# Substitutions in a nanobody against a bacterial primase domain

The target is a bacterial DNA primase DnaB-helicase binding domain-containing protein.

Target sequence: MSFKFLYLRRGKNLQDEGDRLAYIEEVLKEIAKLSKAVEKDHYLRQLATEFSLSLDALKQQQQIYLSENKNLQSRGSPAKSLW

Starting nanobody, numbered sequentially: QVQLVESGGGLVQAGGSLRLSCAASGSTSKMFNAGWYRQAPGKQREVVATSTFTGTTDYADSVKGRFTISRDNDKNTVDLQMNNLKPEDTADYYCRATFLEPGRGFVNYWGQGTQVTVSS

Backbone model:
Amino acid sequence: MSFKFLYLRRGKNLQDEGDRLAYIEEVLKEIAKLSKAVEKDHYLRQLATEFSLSLDALKQQQQIYLSENKNLQSRGSPAKSLW
Amino acid sequence: QVQLVESGGGLVQAGGSLRLSCAASGSTSKMFNAGWYRQAPGKQREVVATSTFTGTTDYADSVKGRFTISRDNDKNTVDLQMNNLKPEDTADYYCRATFLEPGRGFVNYWGQGTQVTVSS
């Protein structure tokens, strides 16, 4: 388990929906920064298990954050970042 | 089932302002990702502005500096403030939001749309 994920959980009550959603997004953003596909897959599986989510759905959400990083300095049409 | 209801559309003169609002109803969950899209006649639907749950925003180049997306996670709403409107902003505006549903993952919903017409 990553030390970053323990840090992101600090001070949160994950039974509260707002804290839970903030944690999930923060974890997904950290996973998007990883360079190794095997490492990304490992942590996505961990998150899917913890919150009873589909791995495929988390992988789709991950693409939004990858696309947003590319489009933060957008020079043309925006990406469909919410998909 | 979740329903997204847009409001605030209408007719406005160029240079004017409108505020669009999107409220989720029939939901026990908060919006995760949320955004505004638009579709002009004969054109493809395009993303206008997006906001993630923690407040990361992104905008189409054509609206940067004029439009501001904001959200209220307690009210489960996402708004689009549109300033300095131009005739090319004329379109149907659609709210889209993603909900995180246990066992299903991210489920996307669309609103019915609200018309914005900018006269010259």
């Amino acid at each position: 388990m990553s030390f970053k994920f323990l840090y992101l959980r600090r001070g949160k009550n994950l039974q509260d929906e707002g804290d839970r959603l903030a944690y999930i997004e923060e974890v997904l953003k950290e996973i998007a920064k990883l360079s190794k596909a095997v490492e990304k897959d490992h942590y996505l599986r961990q998150l899917a298990t913890e919150f009873s989510l589909s791995l495929d759905a988390l992988k789709q959400q991950q693409q939004i954050y990858l696309s947003e990083n590319k489009n933060l300095q957008s020079r043309g049409s925006p990406a469909k970042s919410l998909w | 089932q979740v329903q997204l209801v847009e409001s605030g559309g209408g007719l406005v003169q160029a240079g004017g302002s409108l505020r669009l609002s999107c409220a989720a109803s029939g939901s026990t969950s908060k919006m995760f990702n949320a955004g505004w899209y638009r579709q002009a006649p004969g054109k493809q639907r395009e993303v206008v502005a997006t906001s993630t749950f923690t407040g990361t925003t992104d905008y189409a180049d054509s609206v940067k500096g004029r439009f501001t997306i904001s959200r209220d996670n307690d009210k489960n709403t996402v708004d689009l403030q549109m300033n300095n409107l131009k005739p090319e902003d004329t379109a149907d505006y659609y709210c889209r939001a993603t909900f995180l549903e246990p066992g299903r993952g991210f489920v996307n919903y669309w609103g019915q749309g609200t018309q914005v017409t900018v006269s010259s």

All structures and binding effects described here are computed, not measured.

## 1. F32L + R96K

The binder's Phe32 (CDR1) rests on target Leu21, Glu25 and Gln61, and its Arg96 (CDR3) on target Trp83. What happens with leucine and lysine in their places?

Prediction: Binding is weaker than for the starting design. Lys96 still meets Trp83, but Leu32 loses Glu25, perhaps because it covers less surface than a ring.

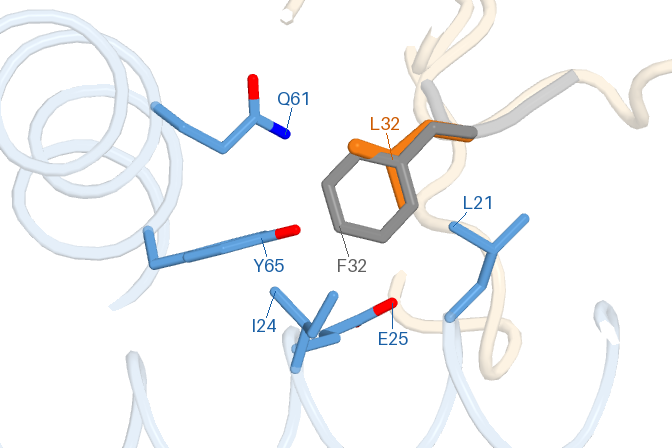
F32L beside target Leu21, Glu25 and Gln61, with the old side chain gray, the new one orange and target residues blue. In every panel, a dashed line is a polar contact in that particular model; the text goes by what most predictions agree on, which may be fewer bonds.

## 2. N33D

In CDR1, Asn33 hydrogen-bonds to target Gln61. How does its acidic counterpart fare?

Prediction: The mutant ranks worse. Asp33 keeps the bond and touches target Trp83, but its negative charge lies near target Glu25, which probably repels it.

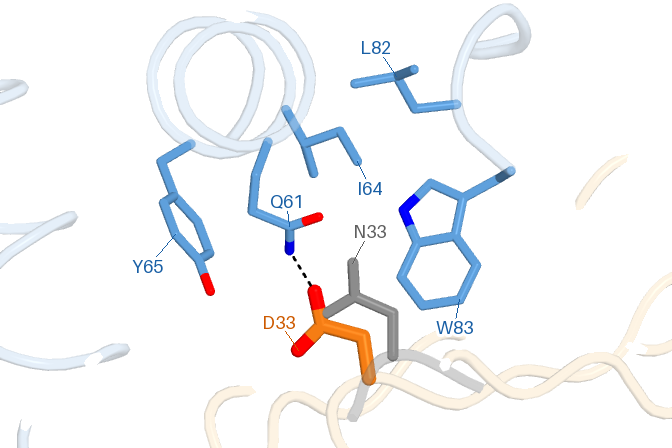
N33D near target Gln61 and Trp83.

## 3. T50N + E101R

Thr50 (CDR2) only grazes target Glu68, and Glu101 (CDR3) has no lasting contact. What do an amide and a charge reversal do?

Prediction: The mutant comes out ahead and becomes the best design so far. Asn50 and neighboring Thr52 settle against target Trp83, and the binder's Thr56 against target Glu68. Arg101 finds no steady partner, so the added packing may explain the gain, though either substitution could contribute.

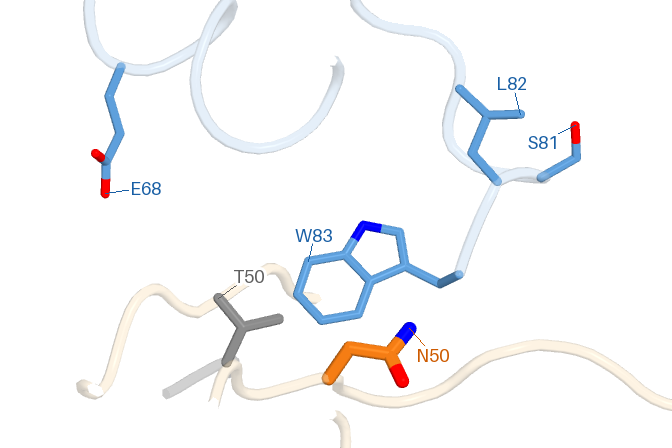
T50N near target Glu68 and Trp83.

## 4. T54Y

Thr54 (CDR2) sits against target Ala22 and Glu25 and hydrogen-bonds to Glu25 and Lys29. How does a large aromatic residue compare?

Prediction: Binding is much weaker. Tyr54 touches target Glu25 and Glu26, but only its backbone bond to Glu25 survives. The binder's Thr56 also loses Glu68, and Arg96 its bond to the Trp83 backbone. Tyrosine probably cannot place its hydroxyl where the short threonine does.

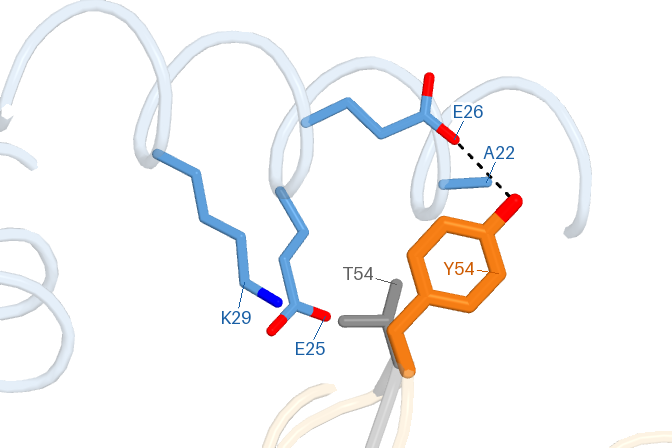
T54Y with target Ala22, Glu25, Glu26 and Lys29.

## 5. N50S + F106V

Asn50 leans on target Trp83, and Phe106 (CDR3) on target Ala57 and Gln61. What if both shrink?

Prediction: This mutant falls behind. Ser50 keeps Trp83, but Val106 no longer reaches Gln61, perhaps being too short. The binder shifts, gaining target Ile24 and Leu28 while its Phe32, Thr52 and Thr56 each lose a contact.

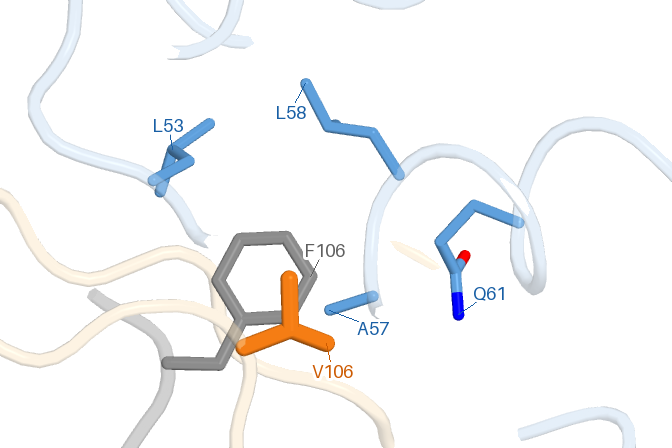
F106V near target Ala57 and Gln61.

## 6. F53M + L100G

Phe53 (CDR2) covers target Gly18, Leu21 and Ala22, while Leu100 (CDR3) touches target Leu21 and Leu53. What follows from a flexible chain at 53 and none at 100?

Prediction: The mutant ranks far worse, and no reliable binding pose emerges. Both substitutions remove nonpolar bulk around Leu21, which suggests that this patch anchors the complex.

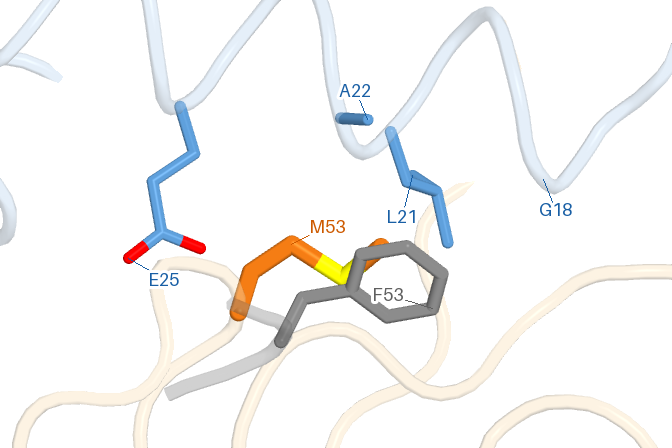
F53M, overlaid on the earlier design's pose, with target Gly18, Leu21 and Ala22.

## 7. T28V + F106L

Thr28 (CDR1) just brushes target Glu17, and Phe106 lies on target Ala57 and Gln61. How do two aliphatic replacements perform?

Prediction: Binding is weaker. Val28 has no steady contact, Leu106 retains both partners, and the binder's Thr56 slips off target Glu68. A flat ring may suit position 106 better, but neither substitution there is tested alone.

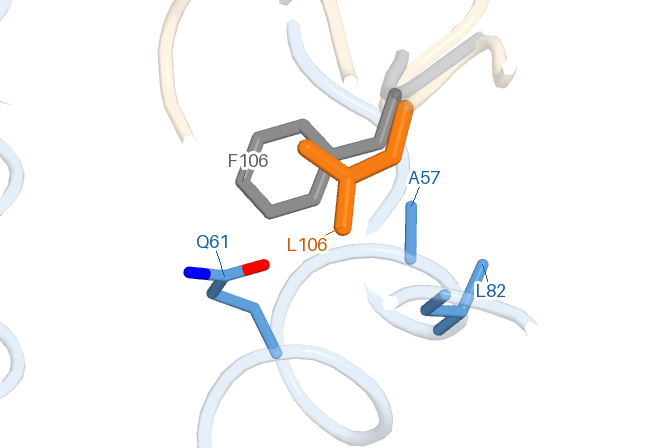
F106L near target Ala57 and Gln61, with the old binder overlaid on the new pose.

## 8. F53Y + R104G

Phe53 lies over target Gly18, Leu21 and Ala22, its backbone bonded to Glu25, while Arg104 (CDR3) has no regular partner. What if one gains a hydroxyl and the other loses its side chain?

Prediction: The mutant binds more tightly, and both substitutions carry forward. Tyr53 preserves the ring's contacts, and Gly104 forms a backbone-to-backbone hydrogen bond with target Ser54. Glycine's flexibility may let the loops meet, although its share of the gain is unknown.

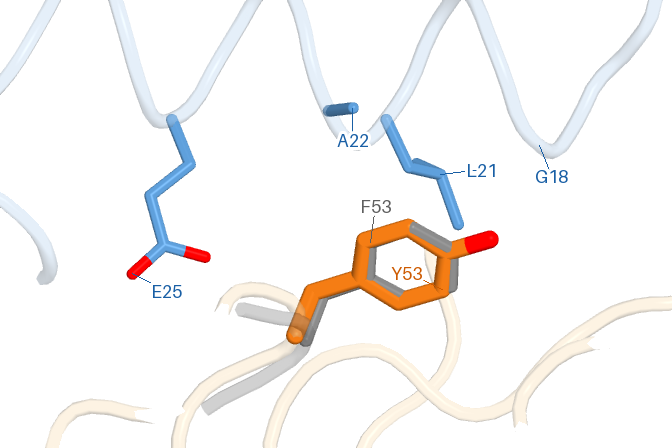
F53Y with target Gly18, Leu21, Ala22 and Glu25.

## 9. G105P

Gly105 (CDR3) skims target Ser54 and Ala57. What does a rigid proline do here?

Prediction: It ranks better and is kept. Pro105 touches the target just as lightly, but the backbone pairing moves: binder Gly103 bonds to target Ser52, and Gly104 releases Ser54. Proline may hold the loop in a favorable shape.

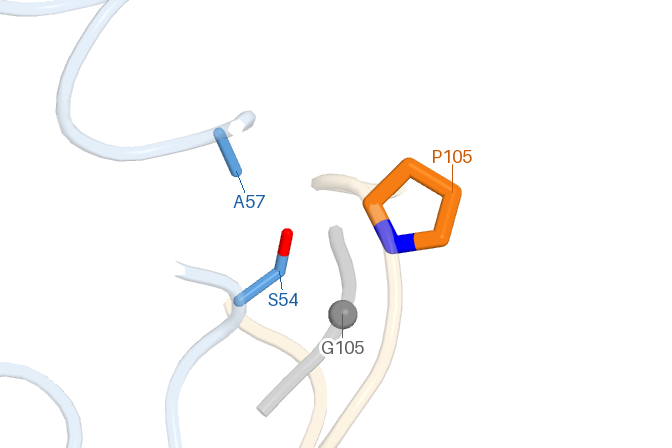
G105P beside target Ser54 and Ala57.

## 10. S51T + R96F

Ser51 (CDR2) hardly touches target Trp83, whereas Arg96 hydrogen-bonds to its backbone. How do threonine and phenylalanine compare?

Prediction: The mutant comes out behind. Thr51 stays marginal, and Phe96 stacks against Trp83 but cannot donate the hydrogen bond. That loss may outweigh a new bond from framework Tyr37 to target Ser81.

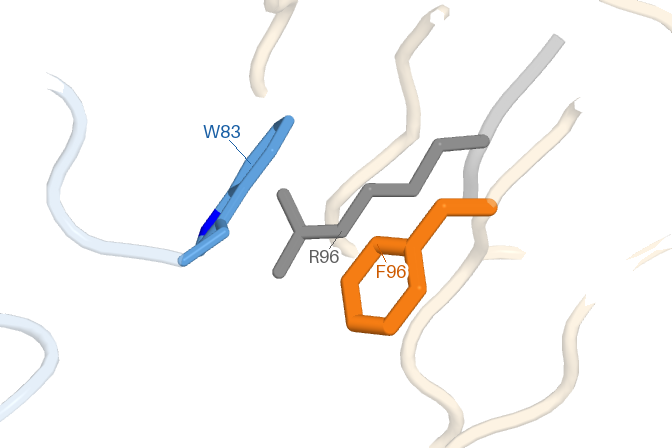
R96F beside target Trp83.

## 11. F32Y + D58E

Phe32 contacts target Leu21, Glu25 and Gln61, and Asp58 (CDR2) rests on target Trp83. What if each grows a little?

Prediction: Binding is far weaker. Tyr32 trades packing on Glu25 for a hydrogen bond to its backbone, and Glu58 adds a bond to Trp83. Burying a hydroxyl may be costly, but the contacts do not clearly explain so large a drop.

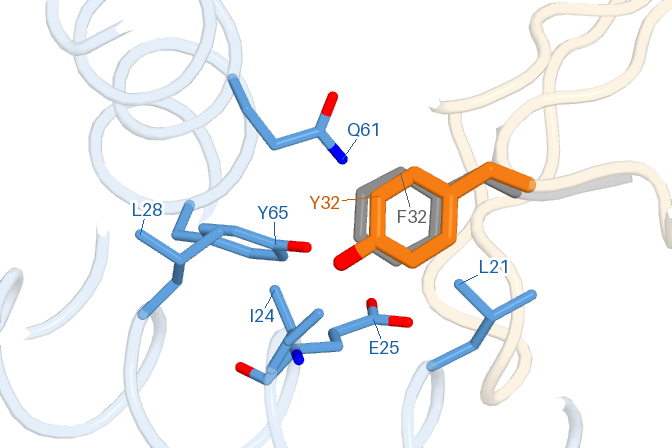
F32Y among target Leu21, Glu25 and Gln61.

## 12. K30R + A34V + P102R

Lys30 (CDR1) touches target Glu17 and Gly18, Ala34 (CDR1) has no stable contact, and Pro102 (CDR3) grazes target Ser52. What do three larger residues bring?

Prediction: The mutant ranks worse. Arg30 loses Gly18, Arg102 makes only glancing contacts, and Val34 stays off the target. The binder shifts, bringing its framework onto target Glu68, while Asn33 loses target Gln61 and both Asn33 and Asn50 leave Trp83. These losses are a plausible cause.

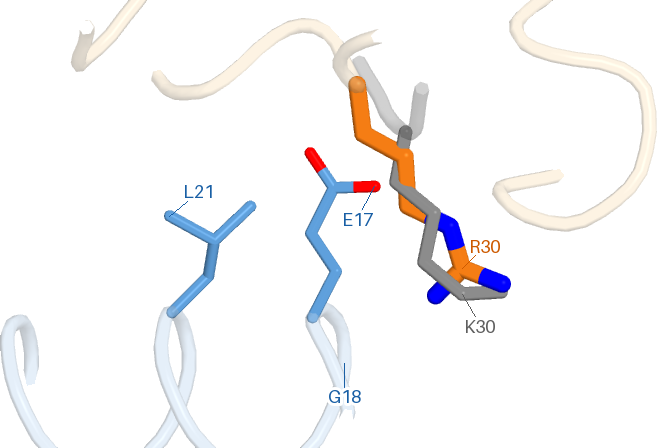
K30R near target Glu17 and Gly18.

## 13. N50Y + Y53R

Asn50 meets target Trp83, and Tyr53 spans target Gly18, Leu21 and Ala22. What happens with a ring at 50 and a charge at 53?

Prediction: Binding is weaker. The pose moves, and Tyr50 adds target Ile64, but Arg53 gives up Gly18 and Ala22. Arginine probably suits this nonpolar patch less well than a ring.

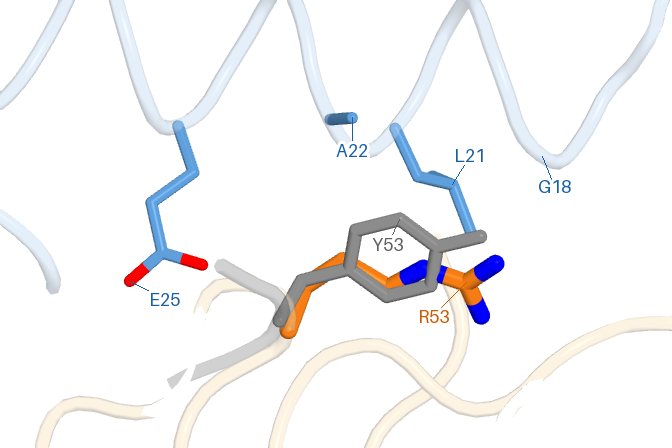
Y53R with target Gly18, Leu21 and Ala22.

## 14. K30R

Lys30 lies against target Glu17 and Gly18, and its backbone bonds to Glu17. What does arginine do on its own?

Prediction: The mutant falls far behind. Arg30 keeps all those contacts, and binder Tyr37 and Arg96 add others with target Trp83, so the contacts leave the drop unexplained.

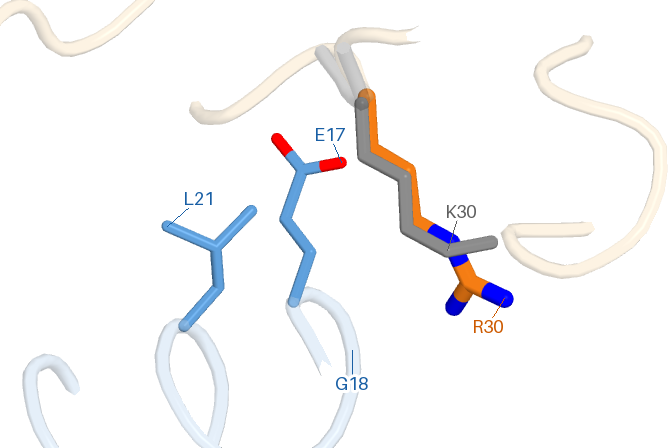
K30R with target Glu17, Gly18 and Leu21.

## 15. R96T + P105K

Arg96 bonds to the backbone of target Trp83, and Pro105 sits lightly by target Ser54 and Ala57. How do a shorter residue at 96 and a flexible one at 105 fare?

Prediction: The mutant binds more weakly, in a shifted pose. Thr96 loses steady contact, and Lys105 remains peripheral. The backbone pairing reverts from target Ser52 to Ser54, consistent with proline shaping the loop.

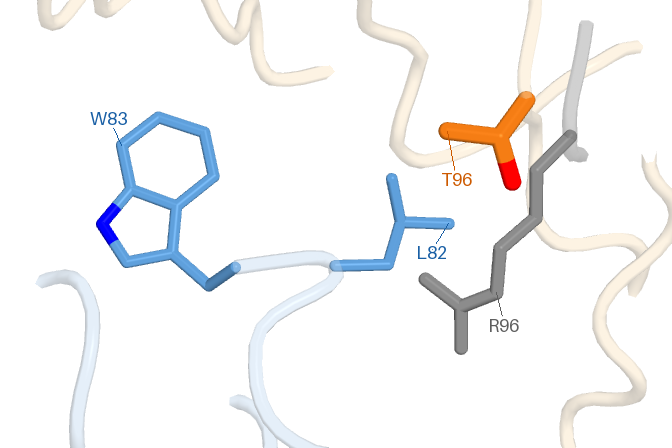
R96T near target Leu82 and Trp83.

## 16. K30R + P102R + N108V

Lys30 contacts target Glu17 and Gly18, Pro102 brushes target Ser52, and Asn108 (CDR3) now has no steady partner. What does this combination do?

Prediction: It comes out ahead and becomes the best design so far. Arg30 keeps lysine's contacts, Arg102 settles onto Ser52, and the binder's Thr54 gains packing on target Ala22. Val108 has no lasting contact. Since K30R alone ranks far worse, the gain appears to depend on one or both CDR3 substitutions.

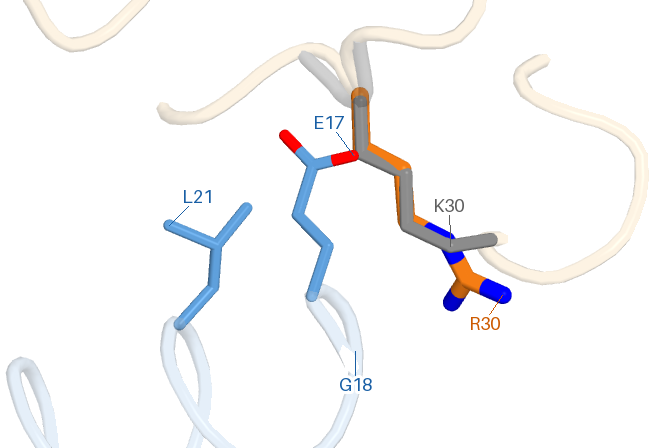
K30R beside target Glu17 and Gly18.

## 17. F32M + S51N + Y53M

The rings of Phe32 and Tyr53 share target Leu21, while Ser51 is at the fringe of target Trp83. What if both rings become methionine and the serine becomes asparagine?

Prediction: The mutant ranks far worse and has no dependable pose. As in mutant 6, Met53 accompanies a second change at Leu21, again suggesting that this patch needs well-fitting side chains.

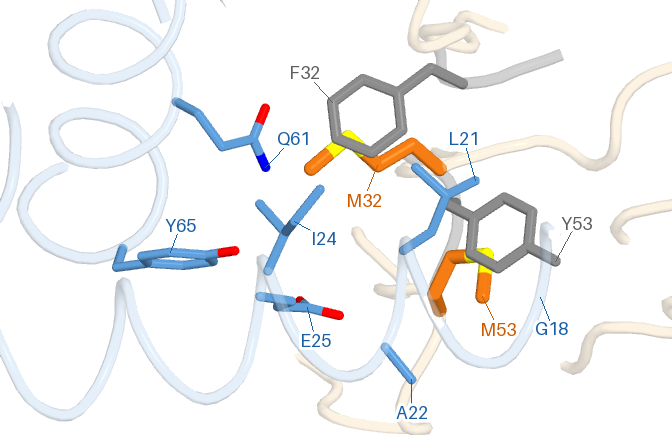
Y53M and F32M near target Gly18, Leu21, Ala22, Glu25 and Gln61.

## 18. F32W

Phe32 sits among target Leu21, Glu25 and Gln61. How does a larger ring system compare?

Prediction: Binding is about the same, and Phe32 stays. Trp32 adds target Ile24 and Leu28 and a hydrogen bond to Gln61, but binder Thr54 loses Ala22 and Thr56 its bond to Glu68. Gains and losses may cancel.

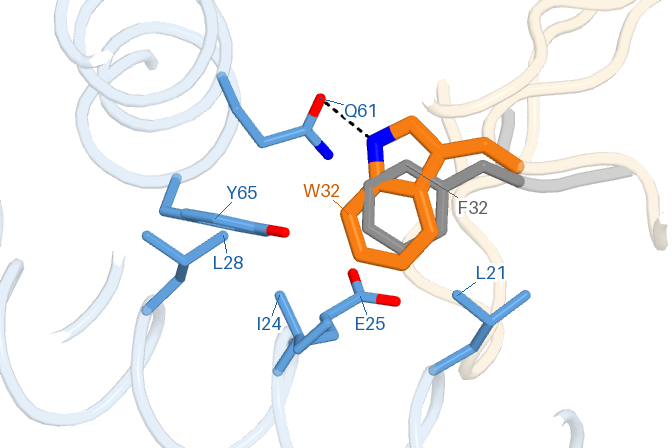
F32W among target Leu21, Ile24, Glu25, Leu28 and Gln61.

## The final design

Mutant 16 is the best overall, with a confidently modelled interface and much stronger predicted binding than the start. It carries K30R + T50N + F53Y + E101R + P102R + R104G + G105P + N108V.

Final sequence: QVQLVESGGGLVQAGGSLRLSCAASGSTSRMFNAGWYRQAPGKQREVVANSTYTGTTDYADSVKGRFTISRDNDKNTVDLQMNNLKPEDTADYYCRATFLRRGGPFVVYWGQGTQVTVSS

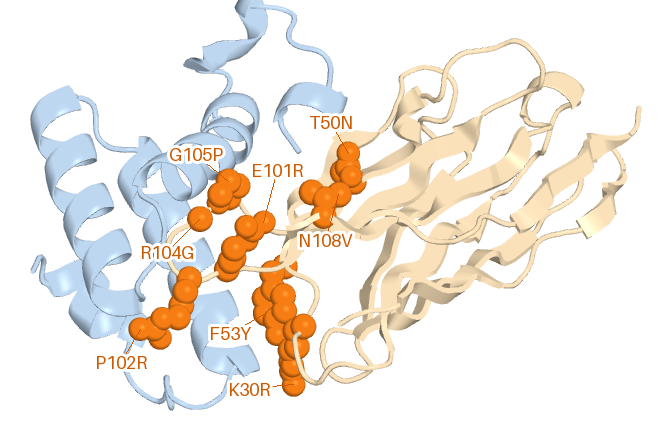
The final complex, with the target pale blue, the binder pale orange and the substituted side chains as orange spheres.

## What this target wants

The predictions favor nonpolar cover around target Leu21, supplied by binder Phe or Trp at 32, Phe or Tyr at 53, and Leu100. They also favor Phe106 against target Ala57 and Gln61, although much of this evidence comes from combined substitutions.

Beside that patch, small neutral polar residues suit the binder: Thr52, Thr54 and Thr56 bond to target Glu25 or Lys29, and Asn33 to Gln61. Target Trp83 is held by binder Asn50 and Arg96. In CDR3, the favored designs have Gly104 and Pro105, with Gly103 pairing to the backbone of target Ser52.

The predictions argue against an acid at binder position 33 and a bulky ring at 54. Less directly, they disfavor Leu, Met or Tyr at 32, Met or Arg at 53, and replacing Arg96, Leu100 or Phe106. Arg30 is favored only alongside Arg102 and Val108, and added contacts alone do not guarantee tighter predicted binding.